# Mutating a minibinder against Nevskia ribonuclease P protein

The target was the protein component of ribonuclease P from Nevskia.

Target sequence: MHARAQLQRRVRIRQPAEFKQAFAKGFRITRTPLAAVCRPNNGTDHARLGLAIARKAAPRAVDRNRIKRQIRENFRHNQQRLPAVDLVFYGTPGLHGMNNEQLRATLAEIWLKVIDRCGGYTSYSSDSSAPTSAS

Starting binder: SADILMEYLFEDMGVALRDYARMSRSERRELRRRARESLNEALDLYEAGRFDADAYRRKLAAEGKLDPPTYELVVDFAEGIIDDLEED

Here is the predicted structure of the unmutated complex.
Amino acid sequence: MHARAQLQRRVRIRQPAEFKQAFAKGFRITRTPLAAVCRPNNGTDHARLGLAIARKAAPRAVDRNRIKRQIRENFRHNQQRLPAVDLVFYGTPGLHGMNNEQLRATLAEIWLKVIDRCGGYTSYSSDSSAPTSAS
Amino acid sequence: SADILMEYLFEDMGVALRDYARMSRSERRELRRRARESLNEALDLYEAGRFDADAYRRKLAAEGKLDPPTYELVVDFAEGIIDDLEED
């Protein structure tokens, strides 16, 4: 088993019901072949991440794992800037063709769109005196 | 309105489902409702410890409420979610 970035359980969507709520109540952000559903006002004080990287988007497990790792790592580095939303990332056919540089650039655009649409509130780092560590 | 993900799945993932683009608004709404119900059912089965993707495909095929391209999308998406829930 290789070492990889791990997300704290409190910032993960951990229940099927929470995925259902995101799909039912969220709005979409598309940067084909990557996409996300964003559900604002998730009942917490922080952003949470879920993934739905299906085989039709990335047929090989190694590609799905690479893409998931990139999304999780990028989310962890940016989560303090995000409002209290639930985000579920998914993709369409061709997602496996995005290299890591393209994924990072696309994720940066998605974070800005989330902030723009949902108010840009960052609960922990709002005063700049608190370090925005790599959490 | 609040079913934006299902609209996206059928518009983007439905490129091979040319019939979707030619459906009426009410037919699309009904198809999305059936697809969402099937996704929710798959997740309920998972939560109960009873989800099996091949068995669920057979159940959906026997019910005849979703065509194969549509229920393959539902099962595939459900498996993606389950993979994430299990990665602890």
């Amino acid at each position: 088993m290789h070492a990889r970035a791990q997300l704290q359980r409190r910032v993960r969507i951990r229940q099927p019901a929470e995925f259902k709520q995101a799909f039912a109540k969220g709005f979409r952000i598309t940067r084909t072949p990557l996409a996300a559903v964003c559900r604002p006002n998730n009942g917490t004080d922080h952003a949470r991440l879920g993934l739905a990287i299906a085989r039709k988007a990335a047929p090989r497990a190694v590609d799905r794992n690479r893409i998931k790792r990139q999304i999780r790592e990028n989310f962890r580095h940016n989560q303090q800037r995000l409002p209290a939303v639930d985000l579920v990332f998914y993709g369409t056919p061709g997602l496996h063709g995005m290299n890591n540089e393209q994924l990072r650039a696309t994720l940066a655009e998605i974070w800005l769109k989330v902030i723009d649409r949902c108010g840009g509130y960052t609960s922990y780092s709002s005063d700049s005196s608190a370090p925005t560590s790599a959490s | 309105s609040a079913d934006i993900l299902m609209e996206y799945l059928f518009e983007d993932m439905g490129v091979a489902l040319r019939d979707y683009a030619r459906m009426s608004r009410s037919e699309r709404r009904e198809l999305r409702r059936r697809a969402r119900e099937s996704l929710n059912e798959a997740l309920d089965l998972y939560e109960a410890g009873r989800f099996d993707a091949d068995a669920y495909r057979r159940k959906l095929a026997a019910e005849g409420k979703l065509d194969p391209p549509t229920y393959e999308l539902v099962v595939d998406f459900a498996e993606g979610i389950i993979d994430d829930l299990e990665e602890d």

All structures and outcomes here were computed, not measured, and real binding may differ.

## Step 1: E47R/F77H

With E47R/F77H, predicted binding was greatly reduced relative to the starting design. Binder Phe77 had rested against the target's Phe23, Ala52 and Tyr90, but the smaller, more polar histidine kept only Tyr90. Arg47 largely lost the glutamate's contact with target Pro16. Either mutation could have been responsible.

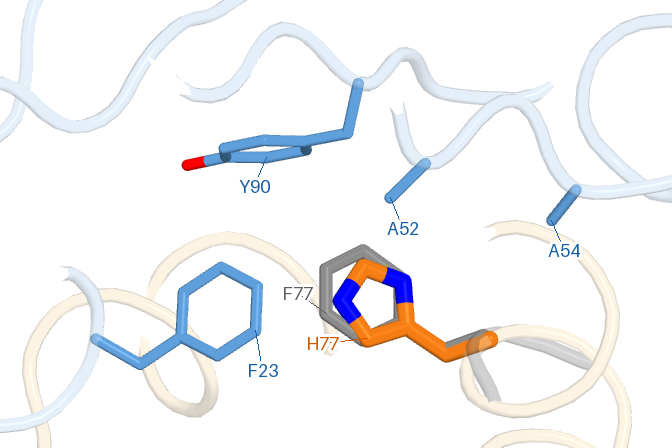
F77H beside target Phe23, Ala52 and Tyr90, with the old side chain gray, the new one orange and target residues blue. Only one of the repeated predictions is pictured each time, with dashes for its possible hydrogen bonds; the text follows the consensus of the predictions, so the two can differ.

## Step 2: N40Q/D84R

Predicted affinity fell sharply with N40Q/D84R. Binder Asp84 had formed a salt bridge with target Arg72 and a hydrogen bond to the backbone of target Leu51. Arginine lost both and brought a positive charge close to target Arg12. This probably outweighed the new hydrogen bond from Gln40 to target Lys20.

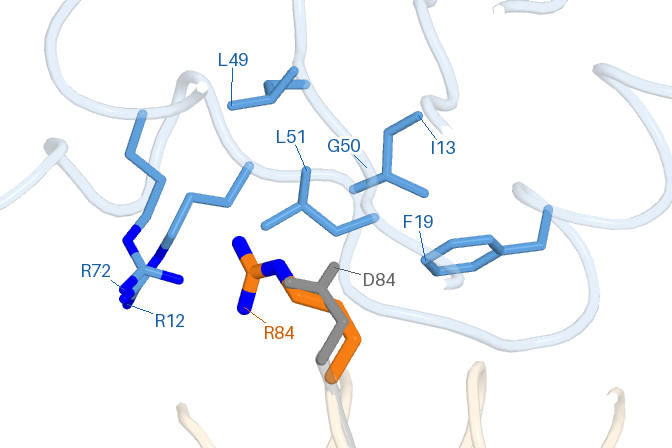
D84R with target Arg12, Leu51 and Arg72.

## Step 3: I81S/E87K

The I81S/E87K variant was predicted to bind more weakly. In binder helix 5, Ile81 had touched the target's Phe19, Phe23 and Ala52, whereas serine reached only Phe19. In the binder's tail, Lys87 gave up salt bridges to target Lys68 and Arg72 and faced the latter with a like charge. The starting design remained the current lead.

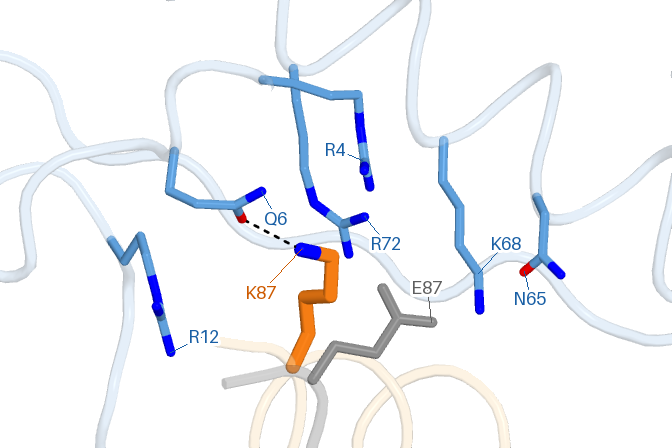
E87K with target Arg12, Lys68 and Arg72.

## Step 4: A2G/L5F/R36W/E87D

A2G/L5F/R36W/E87D improved predicted binding and became the current lead. In binder helix 3, Arg36 had made no lasting target contact, while tryptophan lay against the target's Lys20, Phe23 and Ala24. Asp87 preserved the glutamate's salt bridges and added packing against target Arg72. Gly2 made no stable contact, and Phe5 touched less of the target than leucine had. The new aromatic packing at position 36 was a plausible source of the gain, but no mutation was tested alone.

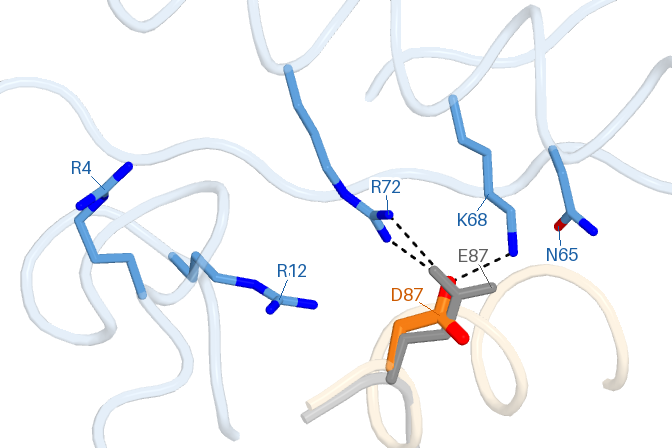
E87D with target Arg12, Lys68 and Arg72.

## Step 5: E11S/M13L/E79N/I81M

Predicted binding was essentially unchanged by E11S/M13L/E79N/I81M, which was not kept. Asn79 lost the salt bridge to target Arg55, while Met81 added target Phe23 to the isoleucine's contacts. Leu13 traded target Pro93 for Ala57, and Ser11, like the glutamate, only grazed target Arg28. Gains and losses may have cancelled.

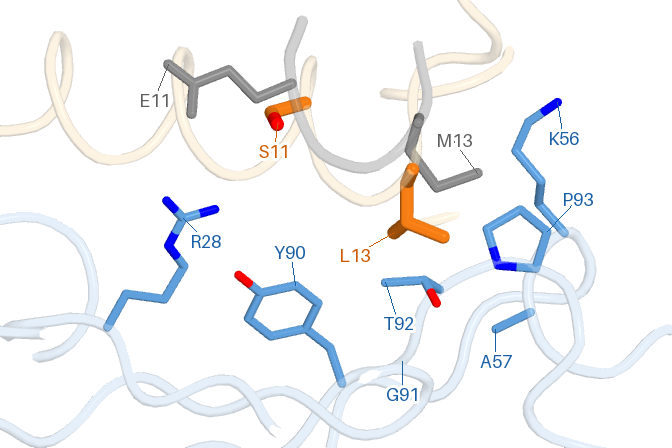
M13L and E11S with target Arg28, Lys56, Ala57, Thr92 and Pro93.

## Step 6: F5W/F77M/E79G/I81Y

F5W/F77M/E79G/I81Y was predicted to bind far more weakly. Met77 lost most of the phenylalanine's packing, and Gly79 lost the bridge to target Arg55. Tyr81 left target Ala52 for Pro16 and the Gln15 backbone. Although Trp5 settled against target Phe23, the binder shifted as a whole, suggesting that helix 5 no longer fitted its site.

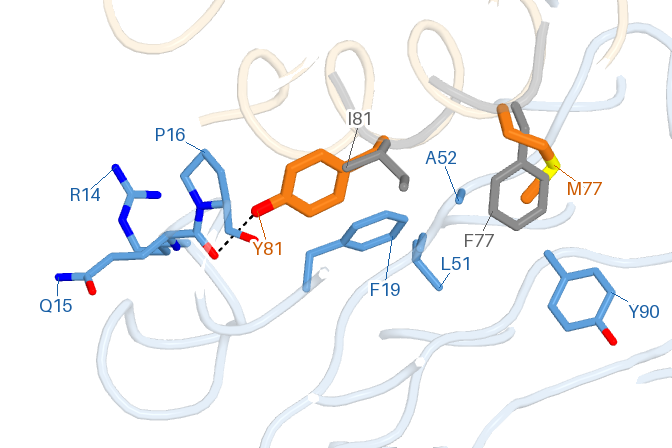
I81Y and F77M with target Gln15, Pro16, Phe19, Ala52 and Tyr90.

## Step 7: Y8N/L31Y

Predicted affinity increased with Y8N/L31Y, making this the current lead. In binder helix 1, Tyr8 had leaned on target Tyr90; asparagine instead hydrogen-bonded to target Arg28. Binder Leu9 now met target Tyr90, and binder Phe5 reached target Phe23 and Val37, though binder Ile4 lost its contacts. The smaller residue may have let the helix settle differently. Position 31 stayed clear of the target, but an indirect effect remained possible.

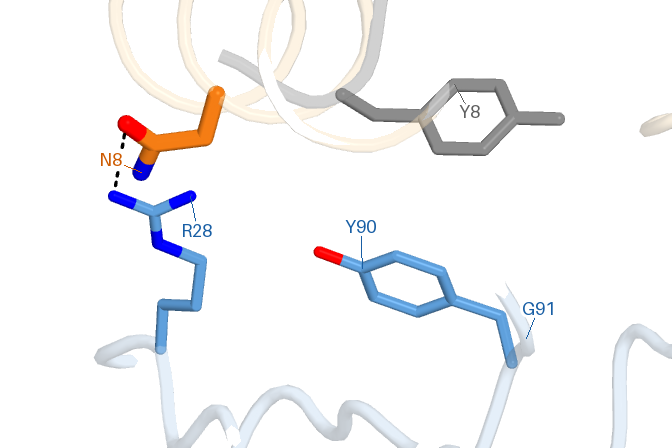
Y8N with target Arg28, Tyr90 and Gly91.

## Step 8: F5L/N40D/D76S/D87E

F5L/N40D/D76S/D87E caused a large drop in predicted affinity. Leu5 lost target Val37. Ser76 kept the backbone hydrogen bonds to target Arg55 and Lys56, but removed a negative charge beside them and lost packing against target Ala54 and Arg55. Glu87 retained its salt bridges, and Asp40 gained one with target Lys20. These mixed changes did not clearly explain so large a loss.

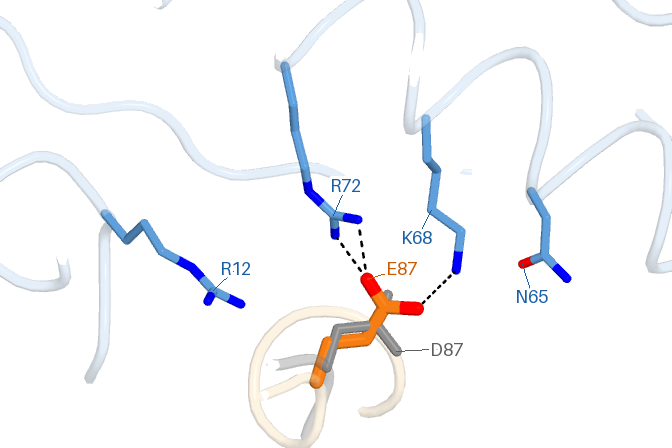
D87E with target Arg12, Lys68 and Arg72.

## Step 9: E79L/D88Y

E79L/D88Y left predicted binding about the same and was set aside. Tyr88, at the binder's C-terminus, lay against target Arg12 and Arg14, where aspartate had made little contact. Leu79 gave up the salt bridge to target Arg55. As in step 5, that bridge appeared dispensable.

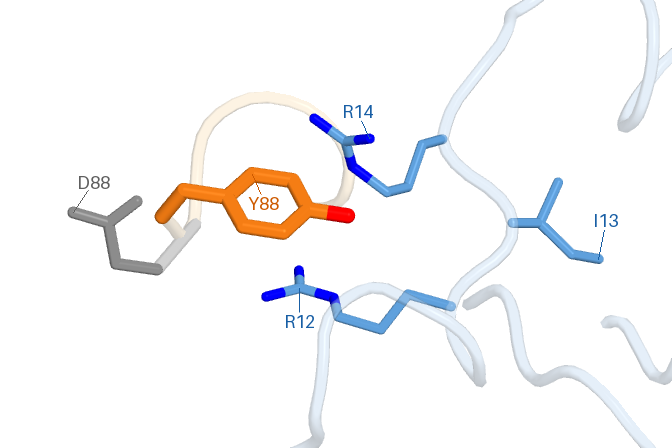
D88Y with target Arg12, Ile13 and Arg14.

## Step 10: L9F/I81V

Predicted affinity hardly moved with L9F/I81V, so the current lead stayed. Val81 preserved the isoleucine's contacts with target Phe19, Phe23 and Ala52, suggesting that a slightly smaller hydrophobic side chain sufficed. Phe9, although larger than leucine, only brushed target Tyr90.

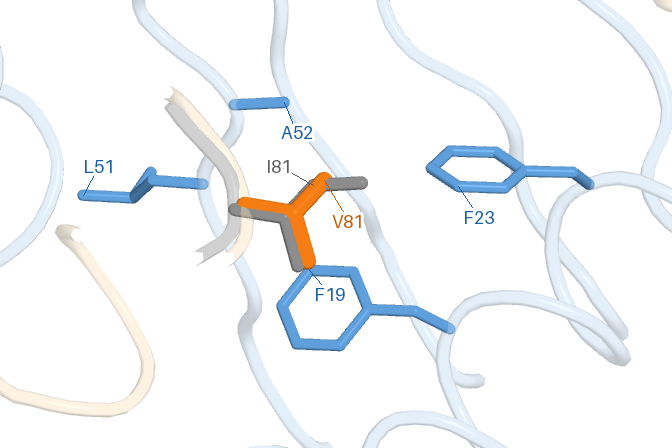
I81V with target Phe19, Phe23 and Ala52.

## Step 11: M13E/L39T/L43F/E47R

For M13E/L39T/L43F/E47R, predicted binding was strongly reduced. Thr39 lost the leucine's contact with target Phe23, and Arg47 again withdrew from target Pro16. Binder helix 1 also lost hydrogen bonds to target Ala24 and Arg28. A salt bridge from Glu13 to target Lys56 and added packing of Phe43 against target Pro16 did not compensate.

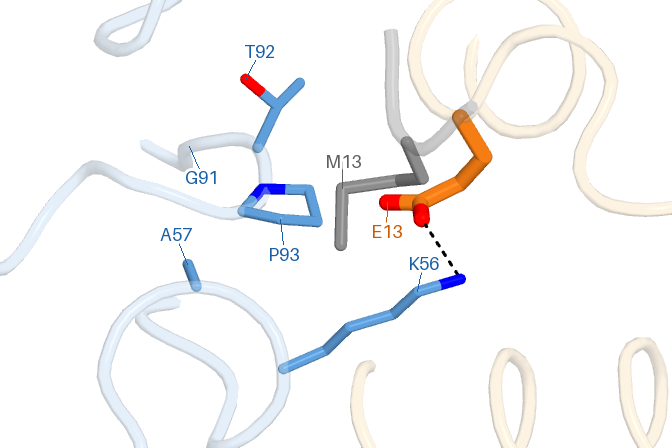
M13E with target Lys56, Thr92 and Pro93.

## Step 12: L43D/I81V

The L43D/I81V binder was predicted to bind more weakly. Asp43 touched target Pro16 and Lys20 but formed no salt bridge, and Val81 this time missed target Ala52. Because I81V had been tolerated in step 10, L43D was the likelier cause. Leucine probably suited the hydrocarbon stretch of the target's lysine better than a carboxylate did.

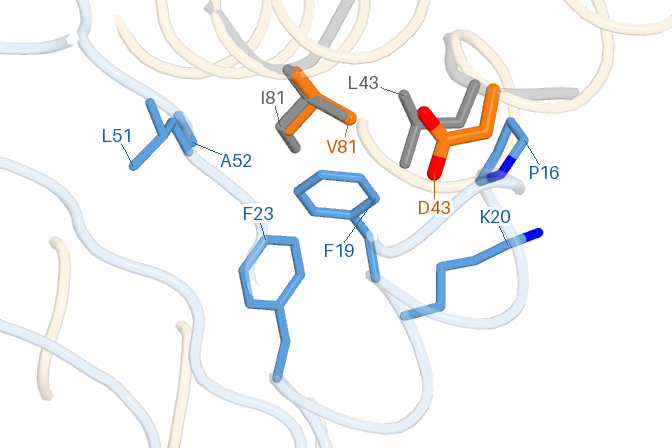
I81V and L43D with target Pro16, Phe19, Lys20, Phe23 and Ala52.

## Step 13: F5Q/L39F/F77Y/I81T

Predicted affinity decreased steeply with F5Q/L39F/F77Y/I81T. Phe39 stayed against target Phe23, but Gln5, Tyr77 and Thr81 all lost their packing with that ring. Tyr77 and Thr81 also left target Ala52. A new hydrogen bond from Tyr77 to the backbone of target Gly91 was apparently a poor exchange for this hydrophobic contact.

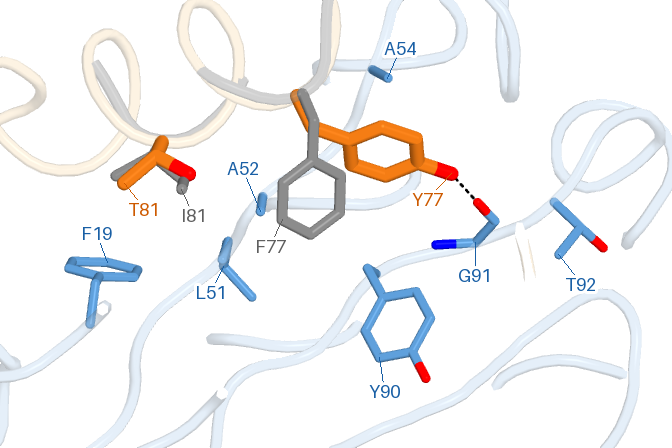
F77Y and I81T with target Phe19, Ala52, Tyr90 and Gly91.

## Step 14: E11Q/L43R/Y46L/E47I

E11Q/L43R/Y46L/E47I reduced predicted binding. Gln11 lost the salt bridge to target Arg28. Arg43 left target Lys20 for Pro16, and binder Asp44 lost its bridge to that lysine, consistent with an unfavorable positive charge nearby. Ile47 maintained contact with target Pro16, while Leu46 lost the tyrosine's faint touch there.

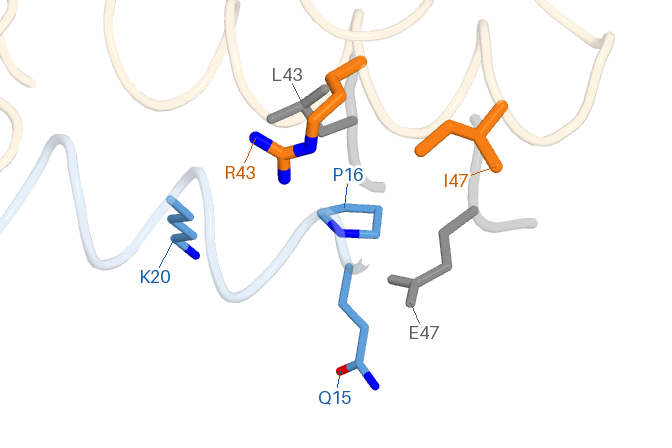
L43R and E47I with target Gln15, Pro16 and Lys20.

## Step 15: W36F/N40Q

Predicted binding was unchanged by W36F/N40Q, which was not carried forward. Phe36 lost target Lys20 but still covered target Phe23 and Ala24, so a smaller ring seemed adequate. Gln40 lay against target Lys20 as asparagine had. Its tolerance here pointed to D84R as the main problem in step 2.

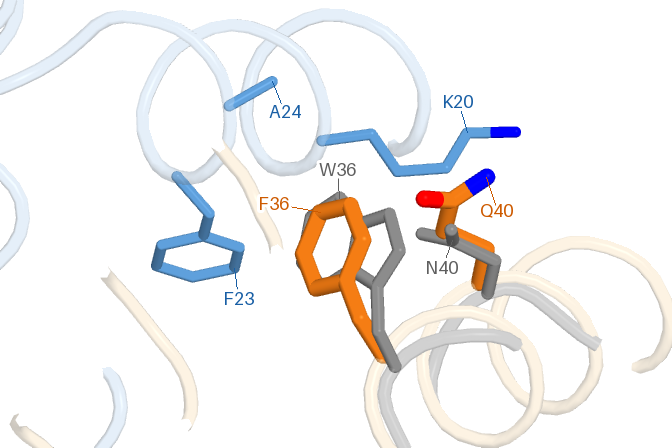
W36F and N40Q with target Lys20, Phe23 and Ala24.

## Step 16: N8G/E11R

N8G/E11R was predicted to bind about as tightly as the current lead, which was retained. Gly8 lost the hydrogen bond to target Arg28, and Arg11 replaced a salt bridge there with a like charge. These interactions seemed to matter little, so step 7 may have owed more to removing tyrosine than to adding asparagine.

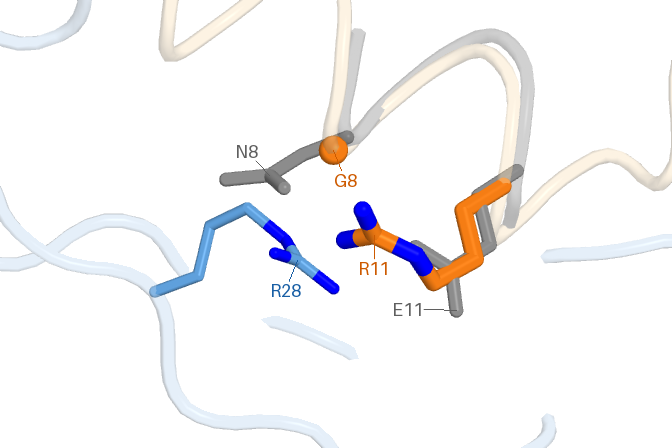
N8G and E11R with target Arg28.

## Step 17: N40F/G80A

N40F/G80A made no clear difference to predicted affinity and was not adopted. Ala80 met target Ala52, Ile53 and Ala54 more closely than glycine had, and Phe40 added contact with target Phe23. However, binder Leu43 and Asp44 both lost target Lys20, possibly offsetting those gains.

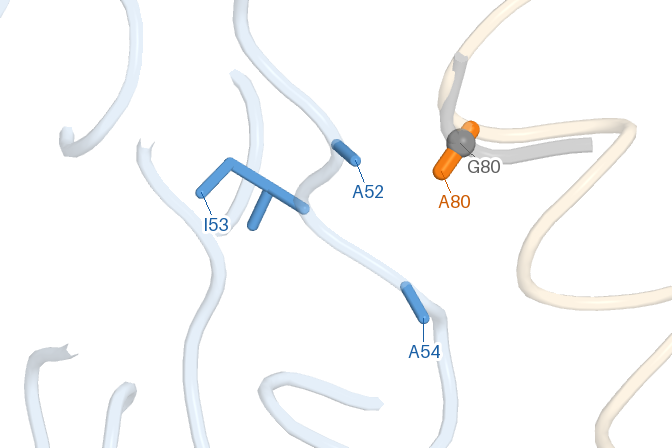
G80A with target Ala52, Ile53 and Ala54.

## The final design: A2G/L5F/Y8N/L31Y/R36W/E87D

The best design combined the mutations of steps 4 and 7. It was predicted to bind more tightly than the starting design, with a confidently modelled interface.

Final binder: SGDIFMENLFEDMGVALRDYARMSRSERREYRRRAWESLNEALDLYEAGRFDADAYRRKLAAEGKLDPPTYELVVDFAEGIIDDLEDD

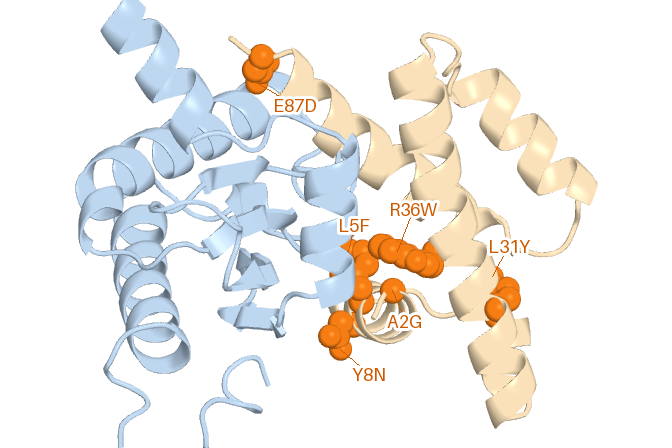
The final complex, with the target pale blue, the binder pale orange and side chains that differ from the start as orange spheres.

## What the target wants from a binder

The predictions favored hydrophobic cover for the target's Phe19, Phe23, Ala52 and Tyr90. On the binder, that meant phenylalanine at position 77, isoleucine, valine or methionine at 81, and tryptophan or phenylalanine at 36, supported by Phe5 and Leu39. Every variant that replaced Phe77, or put serine, threonine or tyrosine at 81, fared worse, though always alongside other mutations.

They also favored acidic residues at binder positions 84 and 87, facing the target's Arg12, Lys68 and Arg72, and keeping binder Leu43 against target Lys20 and binder Asp76 beside target Arg55 and Lys56. Position 8 did well with a small side chain, and the salt bridges from positions 11 and 79 appeared optional. The changes to avoid were positive charge at 84 or 87, either charge at 43, probably arginine at 47, and polar groups that displaced packing around target Phe23.